The binder covers a mostly helical surface on a DUF3240 domain-containing protein from Hyphomicrobiales. One helical stretch of this target offers glycines flanked by acidic residues and an arginine, while another mixes aromatic side chains with lysines and other charged groups. The binder is a nanobody (VHH) that meets this surface with its three loops, CDR1, CDR2 and CDR3.

Target sequence, possibly one domain of the full protein: MQIVEVFLPLDTGSGIPIEPEIIEGIVGGLADRFGGATAFTRAPADGLWKQGATMQKDRILIIEVMVSELDQGWWKKYRTKLEREFEQDEVLIRVTSCRTI

Starting nanobody: EVQLVESGGGLVKPGGSLRLSCAASGFIDDIDVMAWFRQAPGKEREFVSAIDDDGFPLYADSVKGRFTISRDNAKNSLYLQMNSLRAEDTAVYYCARQDGPYSYSAEKFYEYWGQGTLVTVSS

Modelled complex:
Amino acid sequence: MQIVEVFLPLDTGSGIPIEPEIIEGIVGGLADRFGGATAFTRAPADGLWKQGATMQKDRILIIEVMVSELDQGWWKKYRTKLEREFEQDEVLIRVTSCRTI
Amino acid sequence: EVQLVESGGGLVKPGGSLRLSCAASGFIDDIDVMAWFRQAPGKEREFVSAIDDDGFPLYADSVKGRFTISRDNAKNSLYLQMNSLRAEDTAVYYCARQDGPYSYSAEKFYEYWGQGTLVTVSS
Repeated sequence: MQIVEVFLPLDTGSGIPIEPEIIEGIVGGLADRFGGATAFTRAPADGLWKQGATMQKDRILIIEVMVSELDQGWWKKYRTKLEREFEQDEVLIRVTSCRTI
Repeated sequence: EVQLVESGGGLVKPGGSLRLSCAASGFIDDIDVMAWFRQAPGKEREFVSAIDDDGFPLYADSVKGRFTISRDNAKNSLYLQMNSLRAEDTAVYYCARQDGPYSYSAEKFYEYWGQGTLVTVSS
């Protein structure tokens, strides 16, 4: 089993929020493709993000799906599409091996 | 400009089969989702089935096991094989496409629509 995590900023560098409907669509698409998706917001903890400084710069949406087999080609295309949609130089997608009981 | 044209609708008896086609023209992104929606007289338009560019299908519960969606990316064509048809399948069937990797089943994310093809299931 693999956990796939998609990291999306909820606010731009100028502080403009991304439309909730677009977020709904992204989560819904992953849920439709993979049978479910969990989304949560992560805020940076004070002092844990940077040496010697505390700053909250971005709110981060993490969309998590579990897959039995990872289609790297599809996920690379998906990342590229997200980068275009959100005008980001790089969208982080993290894959973690796991077991379920 | 993307254009979608449905065909293959008609009159069929209960238990029968039909195959719908949708010809797409215009430019299509590498990542898209194409779908069939339907609208029965006096009802809201509802999701039937979708398929993404990678060939992954999604079906409404009411059609699972009876309908099969497919696409031919080389021909820019979408198909719906409808078997074991019932009277409640009577509707205008619409081909639709979205450019984004959004919800497959939510009508609001589909930007392009055909004009529809009528399917009547009657004795």

All structures and binding outcomes here are predictions, with no laboratory measurements behind them. Residues are numbered sequentially along each chain, not by an antibody scheme. Each step makes one change to the nanobody and is compared with the best design so far, initially the starting sequence.

## Step 1: Y104F

Q: In CDR3, Tyr104 rests against target Gly29 and Asp32 and makes a backbone hydrogen bond to Asp32. What happens when Y104F removes its hydroxyl?

A: The variant ranks about the same and is not kept. Phe104 loses the Gly29 contact but retains both interactions with Asp32, suggesting that the hydroxyl adds little.

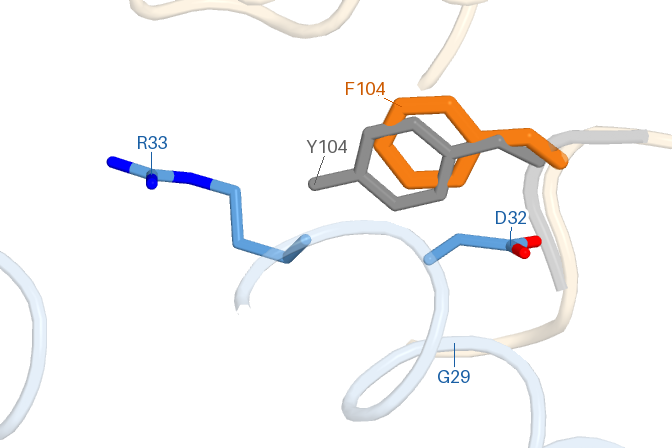
Y104F is shown with the old side chain in gray, the new one in orange, and target Gly29, Asp32 and Arg33 in blue. Only one of the repeated predictions is pictured each time, with dashes for its possible hydrogen bonds; a bond that most other predictions lack is treated as absent in the text.

## Step 2: F109L

Q: Phe109, also in CDR3, lies against target Glu21 and Gly25. How does the smaller, branched side chain of F109L fare?

A: It is predicted to impair binding, so Phe109 stays. Leu109 only grazes Gly25. Small contacts form elsewhere, but binder Tyr104 loses its packing and backbone hydrogen bond with target Asp32. That wider disturbance may matter more than the local loss.

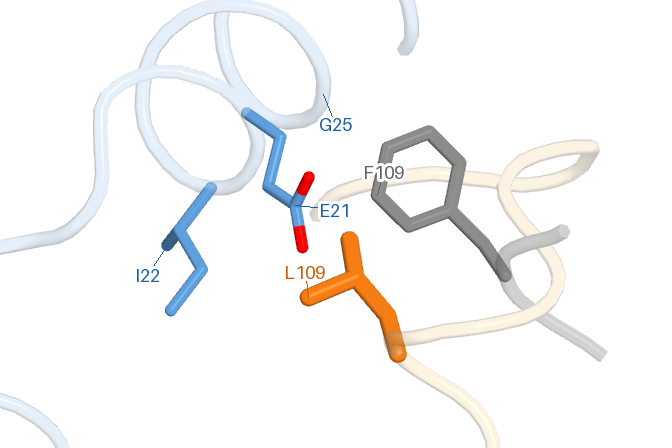
F109L is shown beside target Glu21, Ile22 and Gly25.

## Step 3: G100E

Q: Gly100 in CDR3 makes only faint contact with target Lys81. What does G100E do by adding an acidic side chain?

A: Predicted binding is essentially unchanged, and glycine stays. Glu100 sits near the like charge of target Glu85 and forms no salt bridge with Lys81, which may explain why it brings no gain.

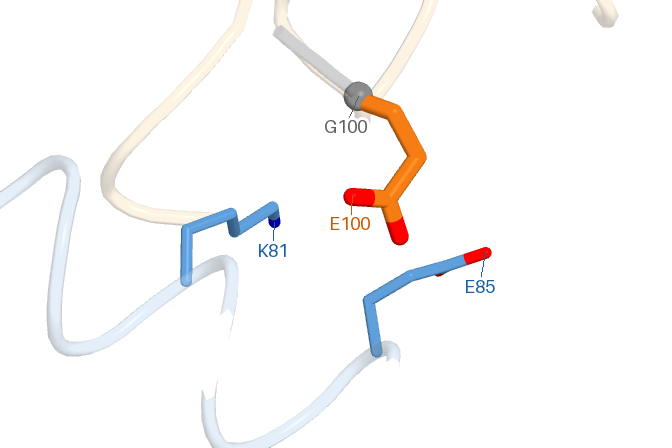
G100E is shown with target Lys81 and Glu85.

## Step 4: F109Y

Q: F109Y adds a hydroxyl to the binder ring that covers target Glu21 and Gly25. Where does this variant rank?

A: It ranks higher and becomes the best design so far. Tyr109 preserves the packing and adds hydrogen bonds to the backbone of both target residues. Glycine leaves the neighboring backbone accessible, so these bonds plausibly help, though that does not make them essential.

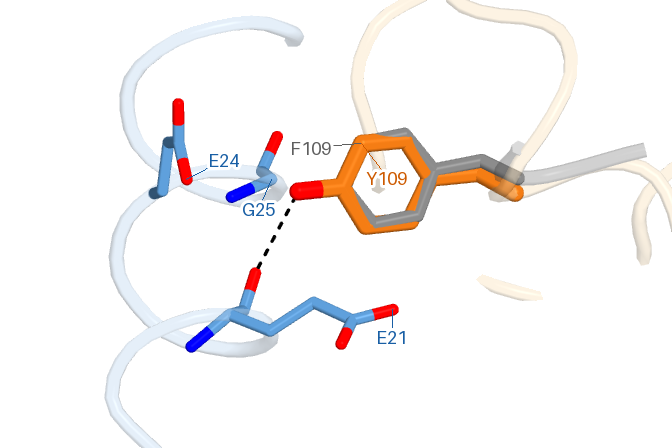
F109Y appears alongside target Glu21, Glu24 and Gly25.

## Step 5: Y102V

Q: Tyr102 in CDR3 sits against target Gly25 and Ile26 and hydrogen-bonds to Glu85. What follows from Y102V?

A: The variant is expected to be a weaker binder and is set aside. Val102 keeps only the Gly25 contact. Valine is probably too short to span the two helical stretches as the aromatic side chain does.

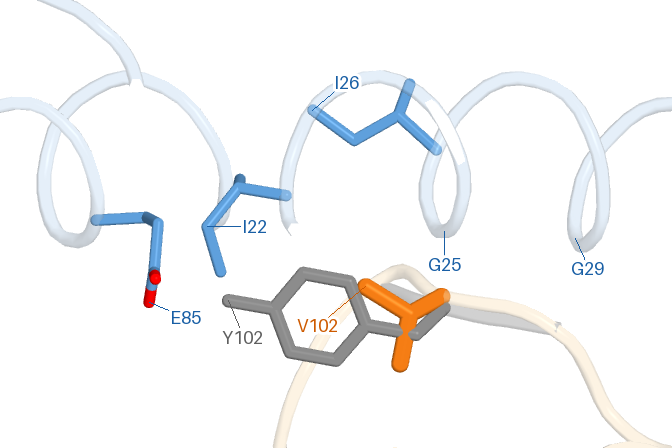
Y102V is drawn with target Ile22, Gly25, Ile26, Gly29 and Glu85.

## Step 6: F56D

Q: In CDR2, Phe56 leans on target Arg33. How does F56D, which trades the ring for a negative charge, compare?

A: It ranks about level, and Phe56 remains. Asp56 still lies against Arg33, without forming a salt bridge, while packing shifts around CDR3. Binder Asp52 and Asp54 already pair with that arginine, so another acid may have little to offer.

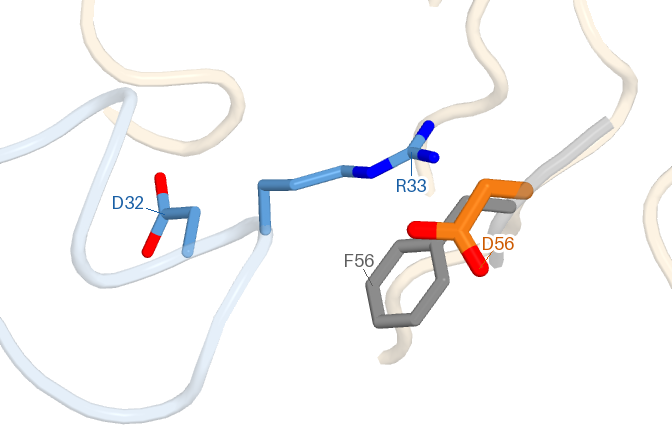
F56D is shown next to target Asp32 and Arg33.

## Step 7: Y104N

Q: Y104N puts a small polar amide where binder Tyr104 meets target Gly29 and Asp32. What is the effect?

A: This change is predicted to impair binding and is dropped. Asn104 keeps the backbone hydrogen bond to Asp32 but loses the packing, a likely cause of the decline. Contacts also rearrange elsewhere, including loss of the salt bridge between binder Asp29 and target Lys81.

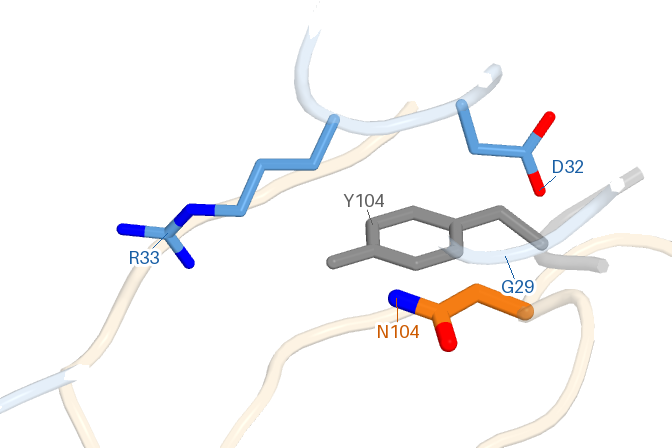
Y104N appears with target Gly29, Asp32 and Arg33.

## Step 8: Y109T

Q: Binder Tyr109 covers target Glu21 and Gly25 and hydrogen-bonds to their backbone. How does the much shorter side chain of Y109T perform?

A: The two designs rank about equally, and Tyr109 stays. Thr109 has no consistent contact with the target, so the contacts do not explain the tie. The result cautions against treating the tyrosine's interactions as indispensable.

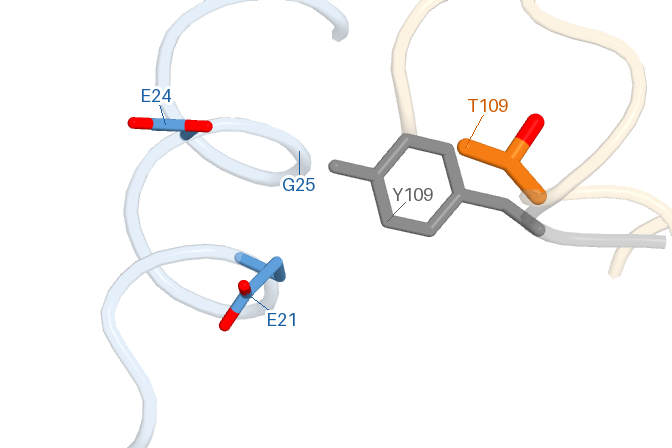
Y109T is drawn near target Glu21, Glu24 and Gly25.

## Step 9: Y109K

Q: Y109K replaces the same tyrosine, lying over target Glu21 and Gly25, with a flexible, positively charged side chain. What is the result?

A: The variant ranks lower and is not kept. Lys109 merely brushes target Ile22 and pairs with neither nearby glutamate, while binder Asp54 loses its salt bridge to target Arg33. Since threonine is tolerated, the cost probably reflects something about lysine beyond the missing ring.

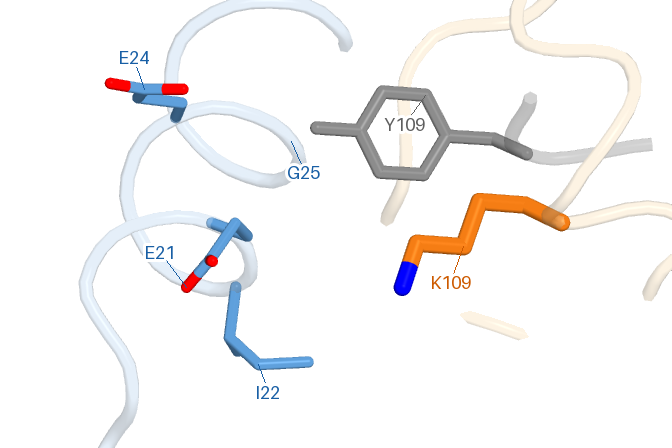
Y109K is shown with target Glu21, Ile22, Glu24 and Gly25.

## Step 10: Y104L

Q: Binder Tyr104 contacts target Gly29 and Asp32. What happens when Y104L substitutes a nonpolar side chain with no ring?

A: Predicted binding holds steady, and tyrosine is retained. Leu104 keeps both the packing and the backbone hydrogen bond with Asp32, amid some reshuffling elsewhere. Taken with phenylalanine and asparagine, this suggests that the position needs nonpolar bulk, aromatic or otherwise.

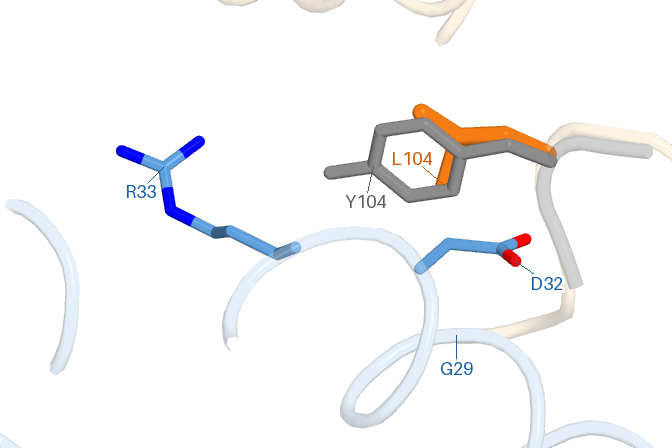
Y104L is pictured beside target Gly29, Asp32 and Arg33.

## Step 11: G100Q

Q: Binder Gly100 scarcely reaches target Lys81. How does G100Q, with its uncharged polar side chain, rank?

A: It ranks much the same and is not carried forward. Gln100 only skims target Lys81 and Glu85, and some nearby packing shifts. Like glutamate, it seems to add length without settling against the surface.

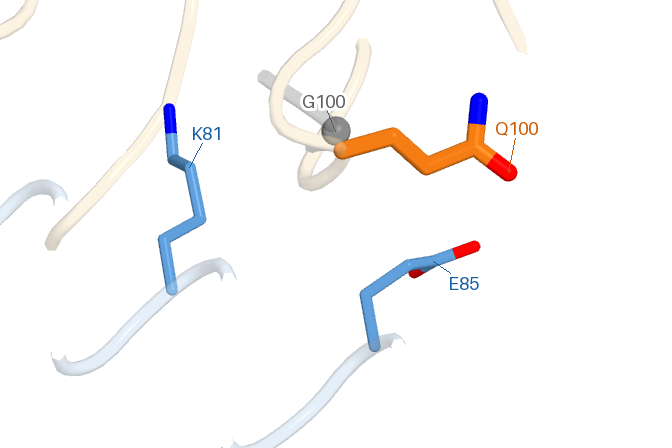
G100Q appears next to target Lys81 and Glu85.

## Step 12: G100F

Q: G100F places an aromatic ring at the same binder glycine, which lightly touches target Lys81. What follows?

A: The variant is expected to be a stronger binder, and G100F joins F109Y in the best design so far. Phe100 nestles against target Tyr78, Lys81, Leu82 and Glu85, while binder Tyr102 gains contact with target Ile22. The ring likely covers a nonpolar patch to which even lysine and glutamate contribute through their hydrocarbon stems.

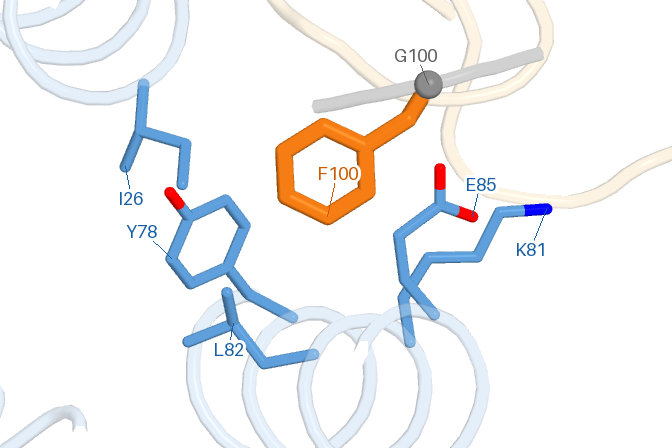
G100F is drawn with target Ile26, Tyr78, Lys81, Leu82 and Glu85.

## Step 13: Y102F

Q: Binder Tyr102 now lies against target Ile22, Gly25 and Ile26 and hydrogen-bonds to Glu85. What does removing its hydroxyl with Y102F do?

A: The ranking hardly moves, and Tyr102 stays. Phe102 keeps the packing without the hydrogen bond, and binder Ile31 loses a contact with target Tyr78. Set beside the valine result, this suggests that the ring matters more than the hydroxyl.

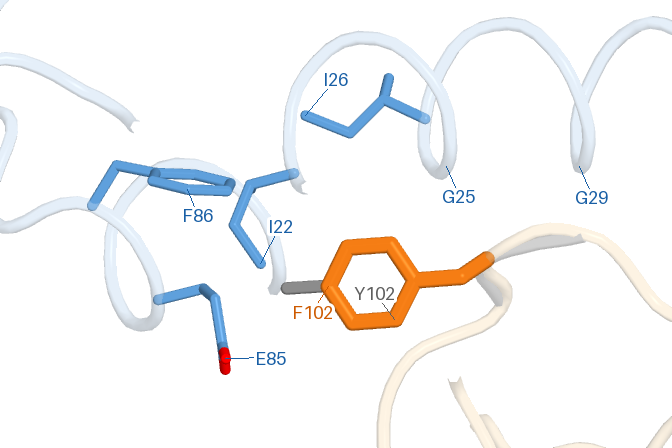
Y102F is shown among target Ile22, Gly25, Ile26, Gly29, Glu85 and Phe86.

## Step 14: I31M

Q: In the best design so far, Ile31 of CDR1 touches target Trp74, Lys77 and Tyr78. How does the longer, unbranched side chain of I31M fare?

A: It is predicted to improve binding and is carried forward. Met31 keeps those contacts and also reaches target Lys81. Binder Asp30 gains a backbone hydrogen bond to that lysine, and binder Phe100 now meets target Phe86. Methionine's flexibility may let both loops fit more closely.

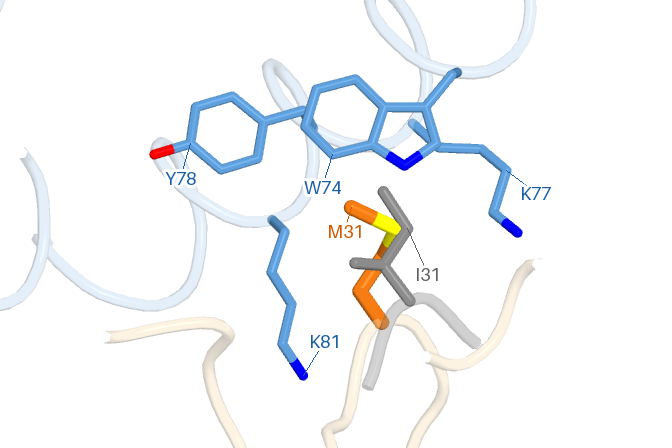
I31M appears with target Trp74, Lys77, Tyr78 and Lys81.

## Step 15: S103R

Q: Ser103 in CDR3 shares a backbone-to-backbone hydrogen bond with target Gly25, rests on Gly28 and hydrogen-bonds to Asp32. What is the effect of S103R?

A: Binding is predicted to stay about the same, so serine remains. Arg103 preserves the glycine contacts and forms a salt bridge with Asp32. That bridge replaces an existing polar contact, and the cost of ordering a long side chain may cancel any benefit.

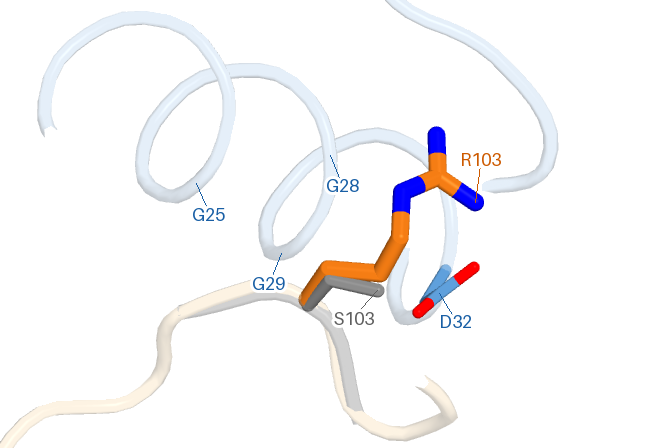
S103R is pictured with target Gly25, Gly28, Gly29 and Asp32.

## Step 16: M31Y

Q: Binder Met31 lies along target Trp74, Lys77, Tyr78 and Lys81. What happens when M31Y brings a ring to this partly aromatic patch?

A: The design ranks lower, and methionine stays. Tyr31 touches the lysines but neither aromatic residue, and binder Phe100 loses target Phe86, although binder Asp54 gains a salt bridge to target Lys77. The rigid ring probably cannot follow the surface as methionine does.

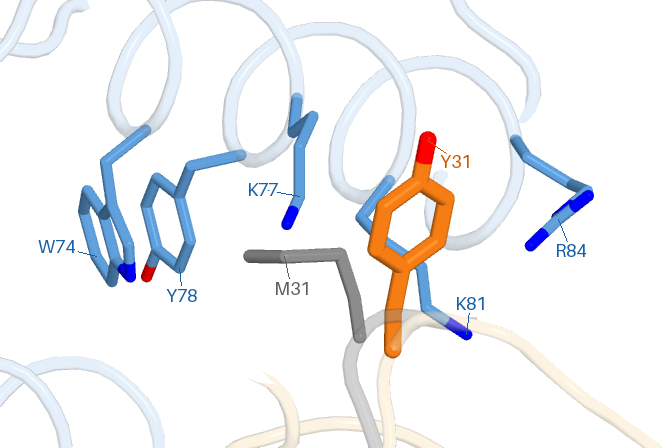
M31Y is drawn beside target Trp74, Lys77, Tyr78, Lys81 and Arg84.

## Step 17: P101Q

Q: Pro101 in CDR3 sits against target Tyr78. How does P101Q, which is more polar and more flexible, compare?

A: A weaker binder is expected, so proline is retained. Gln101 makes only glancing contact with target Gly25, Gly29 and Trp74, and binder Phe100 no longer reaches target Phe86. Proline may both supply packing and hold the loop in a shape that positions its neighbors.

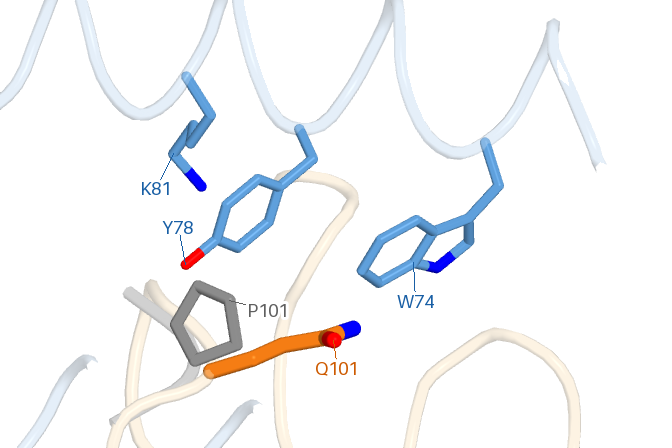
P101Q is shown near target Trp74, Tyr78 and Lys81.

## Step 18: F100L

Q: Binder Phe100 contacts target Tyr78, Lys81, Leu82, Glu85 and Phe86. F100L keeps the position nonpolar but makes it smaller. What is the outcome?

A: The change is predicted to impair binding and is not adopted. Leu100 misses Tyr78 and Phe86 while keeping the other contacts. Binder Pro101 also loses target Tyr78, and binder Asp54 loses target Trp74. Reaching this aromatic cluster appears to take more than hydrophobicity alone.

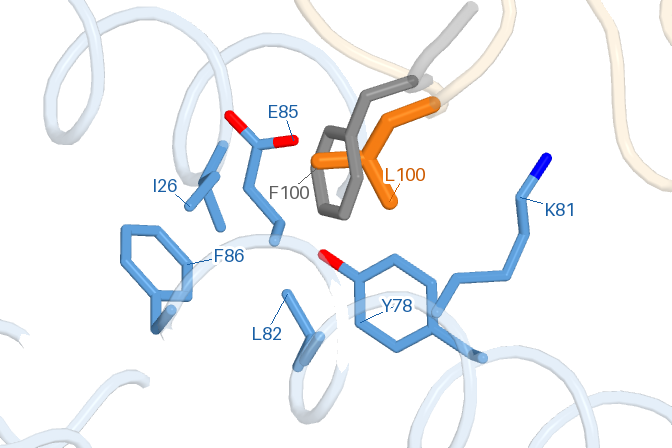
F100L appears among target Ile26, Tyr78, Lys81, Leu82, Glu85 and Phe86.

## Step 19: L58K

Q: Leu58 in CDR2 rests against target Asp32. What does L58K do by placing a positive charge there?

A: The variant ranks about the same, and leucine stays. Lys58 keeps the packing and adds a salt bridge to Asp32, but binder Ser103 loses its hydrogen bond to that residue. Binder Asp54 and Phe100 also lose contact with target Trp74 and Phe86, respectively, so gains and losses may cancel.

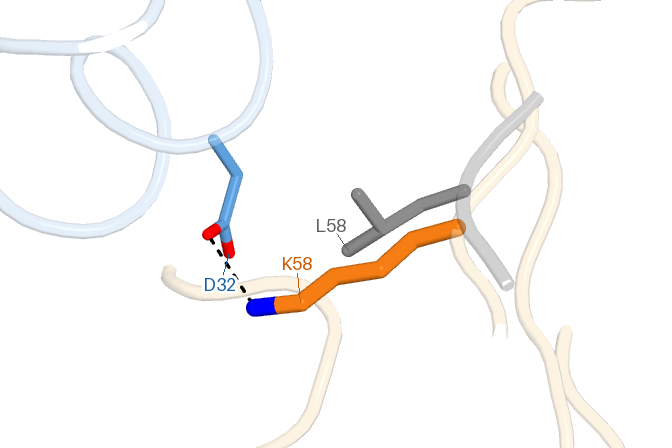
L58K is shown with target Asp32.

## The resulting design

The best design overall carries I31M+G100F+F109Y. It ranks far higher than the starting nanobody, and its interface is predicted with confidence.

Final nanobody: EVQLVESGGGLVKPGGSLRLSCAASGFIDDMDVMAWFRQAPGKEREFVSAIDDDGFPLYADSVKGRFTISRDNAKNSLYLQMNSLRAEDTAVYYCARQDFPYSYSAEKYYEYWGQGTLVTVSS

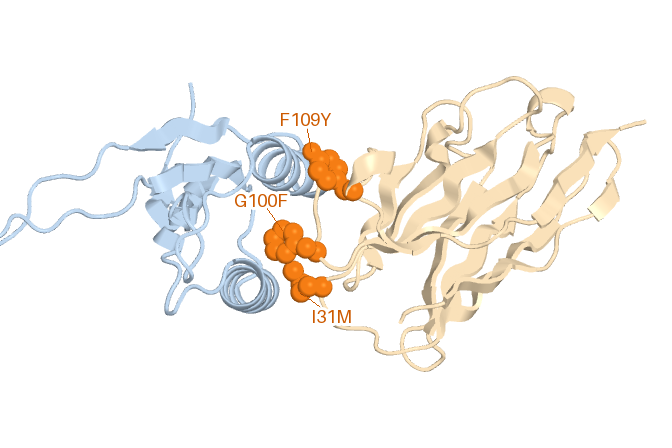
The whole final complex is shown with the target in pale blue, the binder in pale orange and the side chains of I31M+G100F+F109Y as orange spheres.

## What this target wants from a binder

The predictions favor well-fitted nonpolar packing, centered on CDR3. Binder position 100 does best with phenylalanine against the target patch around Tyr78, Leu82 and Phe86, with proline beside it at 101. Position 102 prefers an aromatic ring over target Ile22, Gly25 and Ile26, with or without a hydroxyl. Position 104 accepts tyrosine, phenylalanine or leucine against target Asp32. In CDR1, flexible methionine is favored at 31, along target Trp74 and Tyr78. Binder position 109 does best with tyrosine or threonine, though only tyrosine makes steady contact.

Salt bridges surround this modelled core. Binder Asp29, Asp30 and Asp53 face the basic stretch formed by target Lys77, Lys81 and Arg84, binder Asp52 and Asp54 pair with target Arg33, and binder Lys108 pairs with target Glu24. None of these positions is varied, so their individual worth is untested. Adding a charge at binder position 56, 58, 100 or 103 brings no predicted gain, even where a new salt bridge forms.

In the binder, the predictions argue against tyrosine at 31, leucine in place of phenylalanine at 100, glutamine at 101, valine at 102, asparagine at 104, and leucine or lysine at 109. On this surface, they favor matching side-chain shape over adding charge pairs.